The target was the Excalibur calcium-binding domain-containing protein of Agrobacterium vitis.

Target sequence: MALYFTALTMLPLVSCANVPASEHITAANMVETIPTETLWSMLSAASSDFEMRPVEAELVSRGSMVNGTEYVGRRTASSVGTRMFARAPNQPSGLNCSNFASPAAAQRYFLLAGGPTRDVDGLDRDGDGFACEFGNVIRQNSLRFSANSSKRKTHAEVEPSGCYVGPRGGTYTITASGRKNYGGC

Starting minibinder sequence: QDVLDRLIELAEKYPSNSKEFKRHKKYLKKYRKKFKKDGGFSNFSPKEKKEAIAALLFFIFKAPRYLRKNQ

This is the structural model for those sequences.
Amino acid sequence: MALYFTALTMLPLVSCANVPASEHITAANMVETIPTETLWSMLSAASSDFEMRPVEAELVSRGSMVNGTEYVGRRTASSVGTRMFARAPNQPSGLNCSNFASPAAAQRYFLLAGGPTRDVDGLDRDGDGFACEFGNVIRQNSLRFSANSSKRKTHAEVEPSGCYVGPRGGTYTITASGRKNYGGC
Amino acid sequence: QDVLDRLIELAEKYPSNSKEFKRHKKYLKKYRKKFKKDGGFSNFSPKEKKEAIAALLFFIFKAPRYLRKNQ
Repeated sequence: MALYFTALTMLPLVSCANVPASEHITAANMVETIPTETLWSMLSAASSDFEMRPVEAELVSRGSMVNGTEYVGRRTASSVGTRMFARAPNQPSGLNCSNFASPAAAQRYFLLAGGPTRDVDGLDRDGDGFACEFGNVIRQNSLRFSANSSKRKTHAEVEPSGCYVGPRGGTYTITASGRKNYGGC
Repeated sequence: QDVLDRLIELAEKYPSNSKEFKRHKKYLKKYRKKFKKDGGFSNFSPKEKKEAIAALLFFIFKAPRYLRKNQ
């Protein structure tokens, strides 16, 4: 159906037209100063990925993954892995994903540097707007709470088991030391 | 500085004739005093909270496009 190609091309065009890098920087800076309870209210009322990205990055960096029926990734997980932003073929590689203490730290830095419109360090190579492993954090948190809304797991079964998908489709967990464990899923 | 004070300064420095800009500026000013007094939204009615949050979202994310002069 030719209409689906037209819809896909219109979506990226709208995104490119509306948000300069300076606006991502300003938004990320302002979000840092907002109390956690207020960030949750803002996330629930947000109407675009532009609004949700810096709020979710800040909430995760504070360890706040759920508030009532709202949770990190509820509306943004569907964007993980979807190319929405063009990347330069010769983009220099600045900071590495391993330079950050957490995926949320990488995402906050990425936004404060003008991401997703700019990716000065090559932290979002697939162009989905999520730096490094932050997209996996978003997707795993959404899976955790979408499953809980339909069927609740027993407390005895619930260990922290963020199950992630690697670049070749293999699944892994992240150990207490922060290393990948491909045997844990 | 309090993010509400920073947003009010922005709104005063770069005014717009947009009805949406003026409406959210009114919300921001109306609820700054209550928000600072209460230390949050716990004493806001559902309507007051909705209006206050709408103003925060508008000035953090949407106002810059109303302040840019080139369309």

All structures and mutational effects described here were predicted by computation, and none was measured in an experiment.

## Mutant 1: L57A

The complex between the target and the L57A mutant was predicted to be far weaker than that of the starting design. L57, in the binder's third helix, had rested against M42 and A45 of the target. Alanine made no lasting contact, although binder F61 now reached M42. The short methyl side chain presumably left this nonpolar patch poorly covered, and the mutation was discarded.

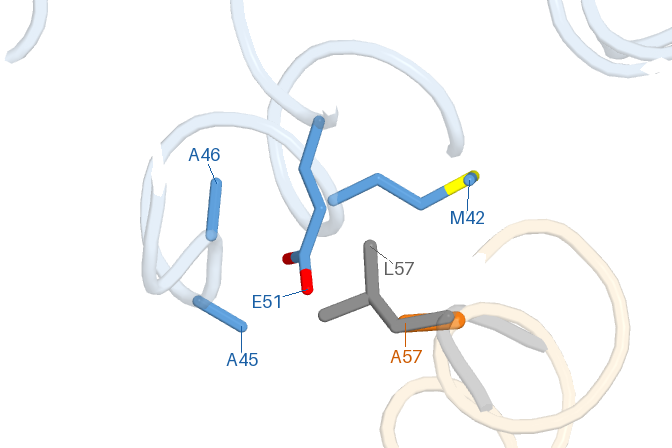
L57A beside target M42, A45, A46 and E51, with the old side chain in gray, the new one in orange and target residues in blue. In every panel, a dashed line is a polar contact in that particular model; some don't hold up in repeat predictions, and the text doesn't count them.

## Mutant 2: F61V

The F61V mutant showed much poorer predicted binding than the starting design. F61, a turn further along the third helix, had lain against target A27, F50, E51 and P54. With valine, the complex could not be modelled reliably. A small branched side chain probably could not replace a broad ring on this largely hydrophobic surface, and F61 was kept.

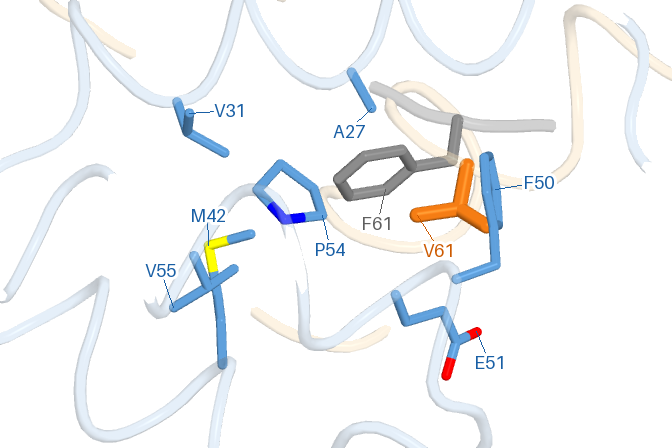
F61V near target A27, F50, E51 and P54.

## Mutant 3: P64Y

Computed binding deteriorated sharply after P64Y, which was not retained. The proline, also in the third helix, had touched target E23, whereas the mutant had no convincing bound arrangement. Tyrosine may have been too bulky for the site, or removing proline may have changed the local shape of the helix.

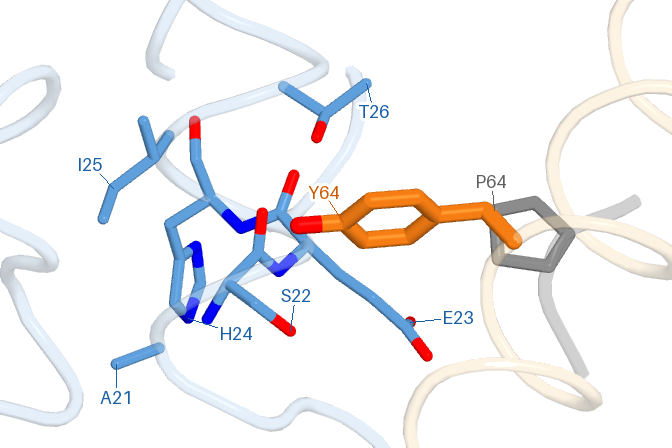
P64Y near target S22, E23 and H24, with the mutant laid onto the earlier design's pose.

## Mutant 4: L57D

The prediction was that L57D greatly weakened binding relative to the starting design. The leucine's contacts with target M42 and A45 gave way to an uncertain placement of the whole binder. Aspartate is short and charged, and shedding its water to meet a nonpolar surface is costly, which may explain the result. L57 stayed.

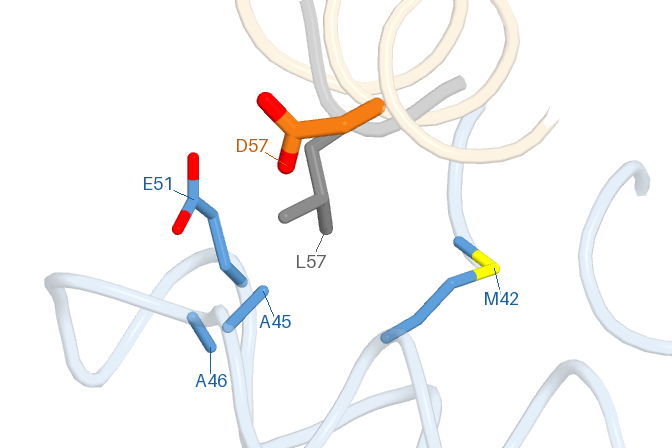
L57D beside target M42, A45, A46 and E51.

## Mutant 5: F61A

The F61A mutant was predicted to bind the target far worse than the starting design and was dropped. Alanine removed the ring that had met target A27, F50, E51 and P54, and no dependable model of the complex emerged. As with valine, the loss suggested that the interface relied heavily on phenylalanine here.

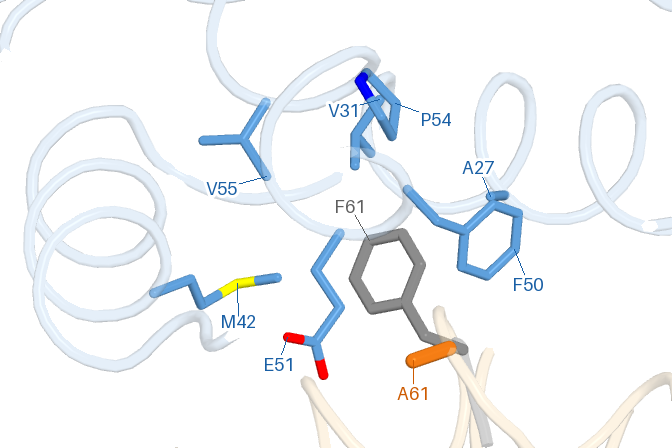
F61A near target A27, F50, E51 and P54.

## Mutant 6: V3L and R68F

Together, V3L and R68F probably left the binder holding the target less tightly than the starting design did, according to the model. In the first helix, leucine touched target I34 just as valine had. In the third, R68 had lain against target P20 and formed a salt bridge with E23. Phenylalanine kept neither interaction, while binder R65 took up a salt bridge to E23. The decline could not be assigned to either mutation alone, and both were discarded.

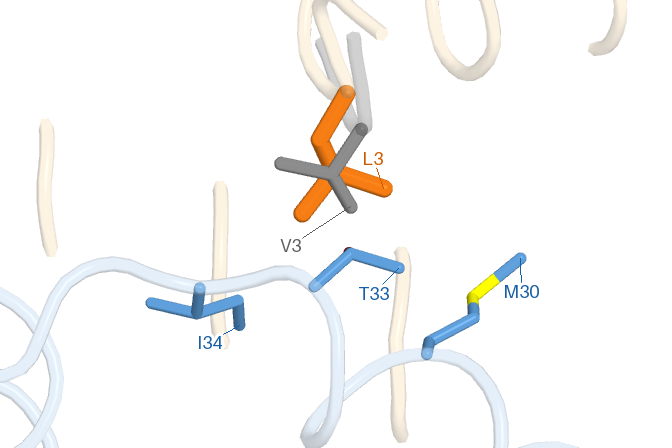
V3L near target M30, T33 and I34.

## Mutant 7: S42K

The complex between the target and the S42K mutant was predicted to be tighter than that of the starting design. S42, in the binder loop preceding the third helix, had made no persistent contact, whereas lysine just reached target E37. A long, positively charged side chain plausibly suited this acidic neighbour, although no salt bridge was seen. This mutant became the best design so far.

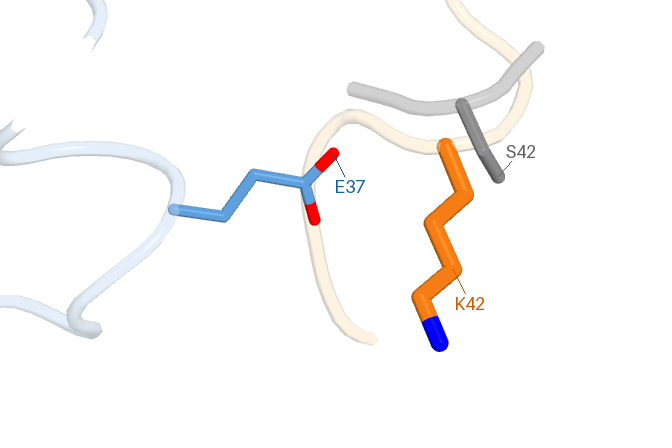
S42K beside target E37.

## Mutant 8: R68K

The R68K mutant showed essentially unchanged predicted binding against the best design so far. Arginine had formed a salt bridge with target E23, while lysine only grazed S22 and E23. That particular bridge therefore seemed dispensable, at least with a positive charge still nearby. R68 was kept.

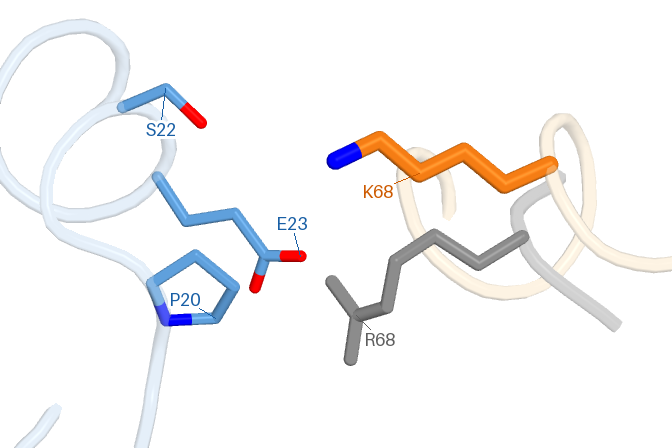
R68K near target P20, S22 and E23.

## Mutant 9: I53F

Computed binding fell steeply after I53F, so the best design so far stood. I53, in the third helix, had fitted against target S41 and M42. With phenylalanine, the binder could not be placed with any certainty. Both residues are hydrophobic, so the likely difficulty was a large, rigid ring in a space suited to something more compact.

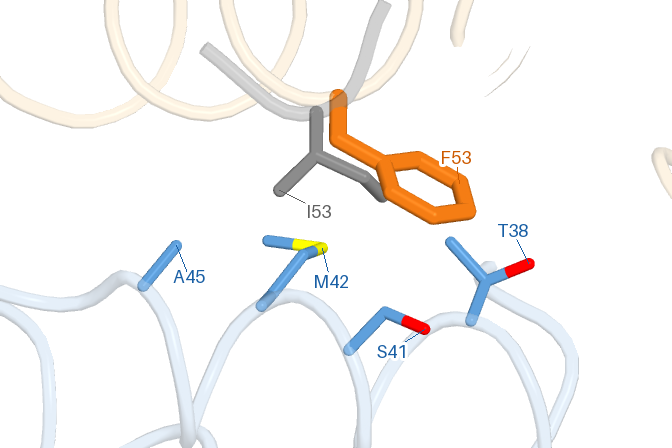
I53F near target T38, S41, M42 and A45.

## Mutant 10: K33D and I53V

The combination of K33D and I53V was expected to strengthen binding over the best design so far. Position 33, in the binder's second helix, had no sustained target contact as either lysine or aspartate. V53 kept the contact with target S41 but lost that with M42, which binder I60 now touched. Binder R6 also gained a hydrogen bond to target T33.

The smaller valine may have let the helices settle differently, or the charge reversal may have acted indirectly. Their contributions could not be separated, and both mutations were carried forward.

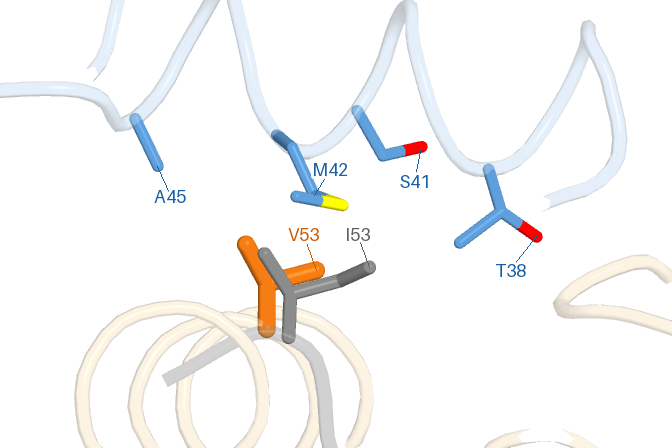
I53V near target T38, S41, M42 and A45.

## Mutant 11: F61H

The F61H mutant was predicted to bind the target much worse than the best design so far and was rejected. Where phenylalanine had covered target A27, F50, E51 and P54, histidine yielded no trustworthy complex. Its ring is smaller and more polar, so a flat aromatic shape alone appeared insufficient for this site.

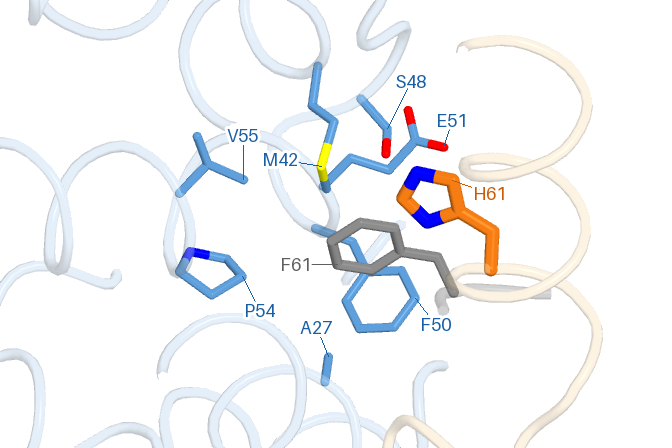
F61H near target A27, F50, E51 and P54, with the mutant laid onto the earlier design's pose.

## Mutant 12: F61M

In the model, F61M left the binder holding the target far less tightly than the best design so far. Yet methionine still touched target A27, F50, E51 and P54, and binder K62 gained a salt bridge with E51. The contacts thus did not explain the loss. Perhaps a flexible chain filled the site less snugly than a rigid, nonpolar ring. F61 remained.

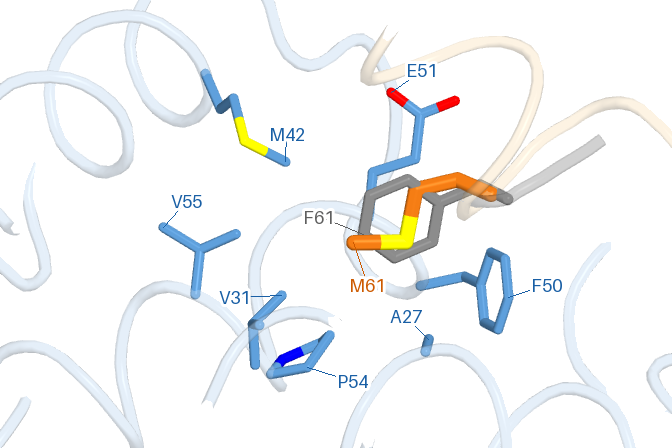
F61M near target A27, F50, E51 and P54.

## Mutant 13: L56F

The complex between the target and the L56F mutant was predicted to be weaker than that of the best design so far. L56, in the third helix, had contacted target M42. Phenylalanine touched both M42 and T38, and binder R6 came against target M30. The added contacts did not account for the decline, though the ring may have crowded this part of the interface. Leucine was retained.

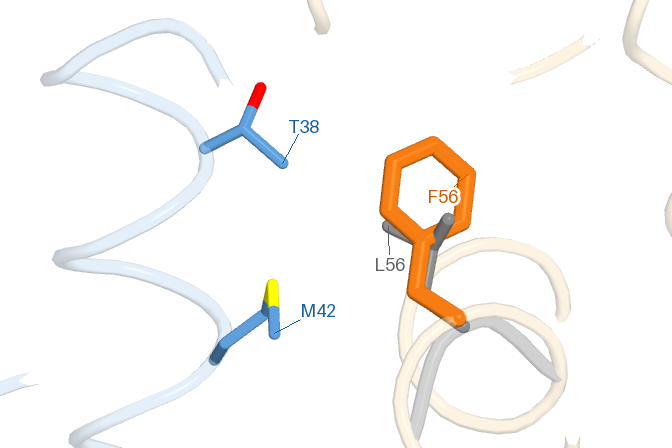
L56F beside target T38 and M42.

## Mutant 14: F61A

The F61A mutant, now built on the design carrying K33D, S42K and I53V, showed far poorer predicted binding than that parent. The ring's contacts with target A27, F50, E51 and P54 again gave way to an unreliable model. The gains made elsewhere apparently could not compensate for the missing phenylalanine, and the mutation was set aside.

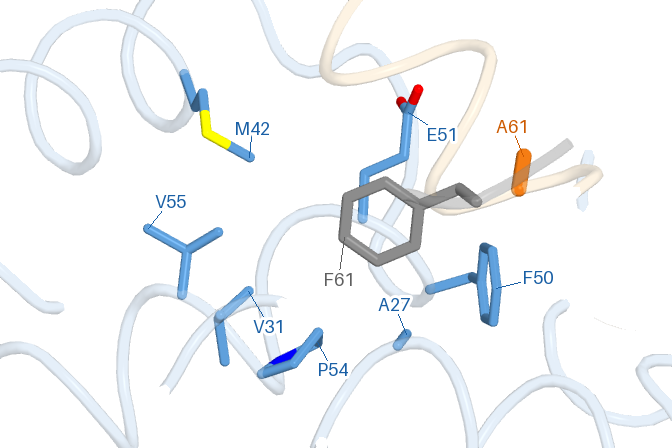
F61A in the later design, near target A27, F50, E51 and P54.

## Mutant 15: F41H

Computed binding deteriorated greatly after F41H, which was not adopted. In the best design so far, binder loop residue F41 had rested on target S41. Histidine made no stable contact. The hydrogen bond from binder R6 to target T33 and the contact of binder I60 with target M42 also disappeared, while binder R68 regained target P20. A more polar side chain may have anchored the loop poorly and allowed the binder to shift.

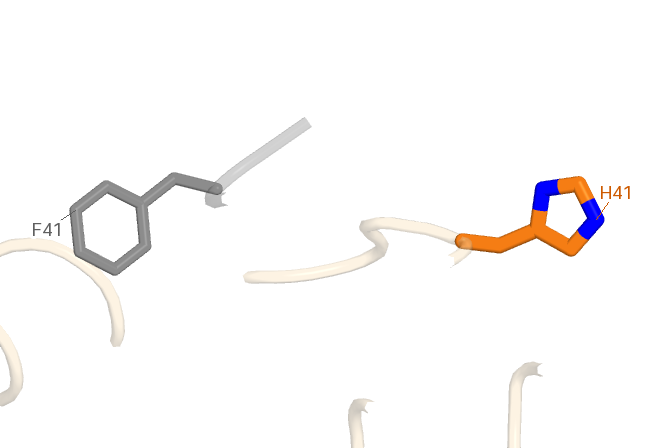
F41H with the old binder laid onto the new pose, where no target residue is close enough to be drawn.

## Mutant 16: F41I

The prediction was that F41I strengthened binding relative to the best design so far. Whereas phenylalanine had touched target S41, isoleucine lay against target T38 and hydrogen-bonded to it through the backbone. Binder R6, F35 and K42 also settled against target M30, P35 and E37, respectively, although binder I60 lost M42.

Considered alongside F41H, this suggested that the position favored a nonpolar side chain but needed no ring. The more compact isoleucine may have let the loop approach more closely. The mutation was carried forward.

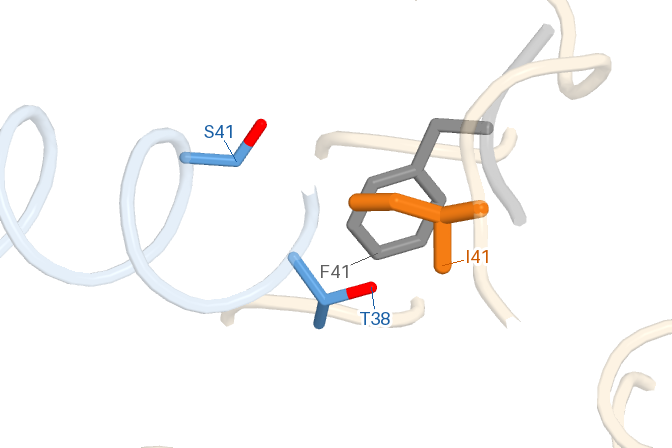
F41I beside target T38 and S41.

## Mutant 17: R65F

The R65F mutant was predicted to bind the target about as well as the best design so far. R65, in the third helix, had lain against target E23 and formed a salt bridge with it. Phenylalanine merely brushed E23, while binder R68 gained contact with target P20. The bridge seemed to contribute little, perhaps because R68 still supplied a nearby positive charge. R65 was kept.

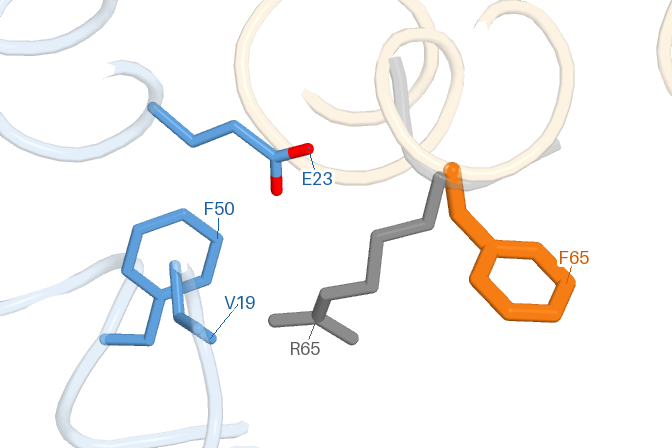
R65F near target V19, E23 and F50.

## Mutant 18: L57M

In the model, L57M left the binder holding the target about as tightly as the best design so far. Methionine preserved leucine's contacts with target M42 and A45 and extended to A46 and E51. Unlike alanine and aspartate, it offered a long nonpolar side chain, which was probably what the site required. Its extra reach brought no clear benefit, so L57 remained.

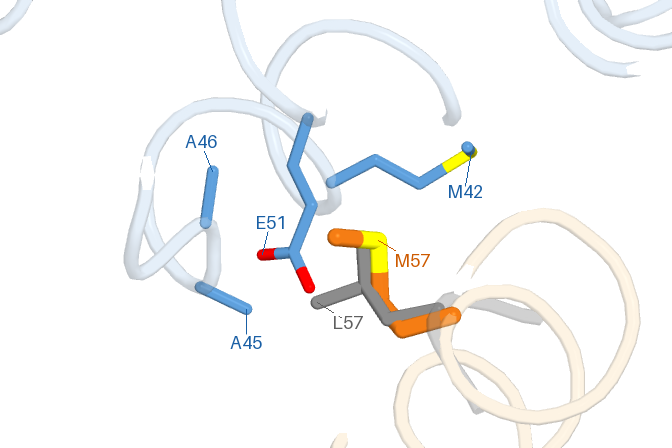
L57M beside target M42, A45, A46 and E51.

## The final design

The best design overall was mutant 16, carrying K33D, F41I, S42K and I53V. It was predicted to bind far better than the starting design, and its interface was modelled with confidence.

Final sequence: QDVLDRLIELAEKYPSNSKEFKRHKKYLKKYRDKFKKDGGIKNFSPKEKKEAVAALLFFIFKAPRYLRKNQ

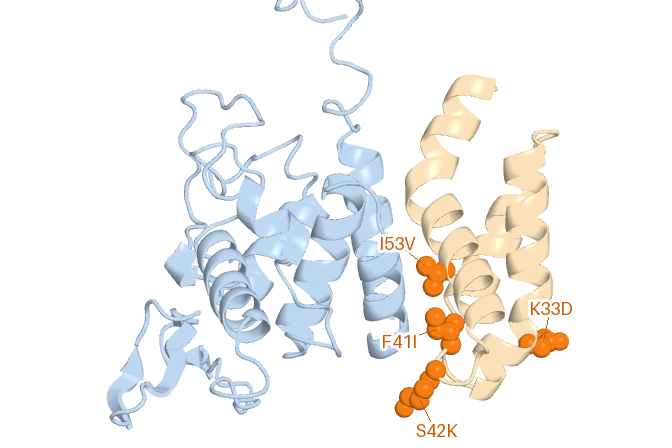
The whole final complex, with the target in pale blue, the binder in pale orange and side chains that differ from the start as orange spheres.

## What the predictions favored

The predictions favored a closely fitted hydrophobic face on the binder's third helix. Phenylalanine at position 61, against target A27, F50, E51 and P54, tolerated none of the replacements tried. Position 57 needed a long nonpolar side chain, leucine or methionine, over target M42 and A45. Nearby, compact aliphatic residues were preferred to phenylalanine: valine or isoleucine at 53, facing target S41 and M42, and leucine at 56, facing M42. Proline at 64 was much preferred to tyrosine.

In the binder loop, the models favored isoleucine at 41 against target T38 and lysine at 42 beside target E37. Binder V3, R6, L7, F35 and I60 added contacts with target A27, M30, I34 and P35, although none was tested alone. Binder R65 and R68 both paired with target E23, but either salt bridge could be given up singly at little predicted cost.

The changes to avoid were shrinking or adding polarity at binder positions 57 and 61, histidine at 41, and bulky rings at 53, 56 and 64. Throughout, a well-matched shape appeared to matter more than simply touching more of the target.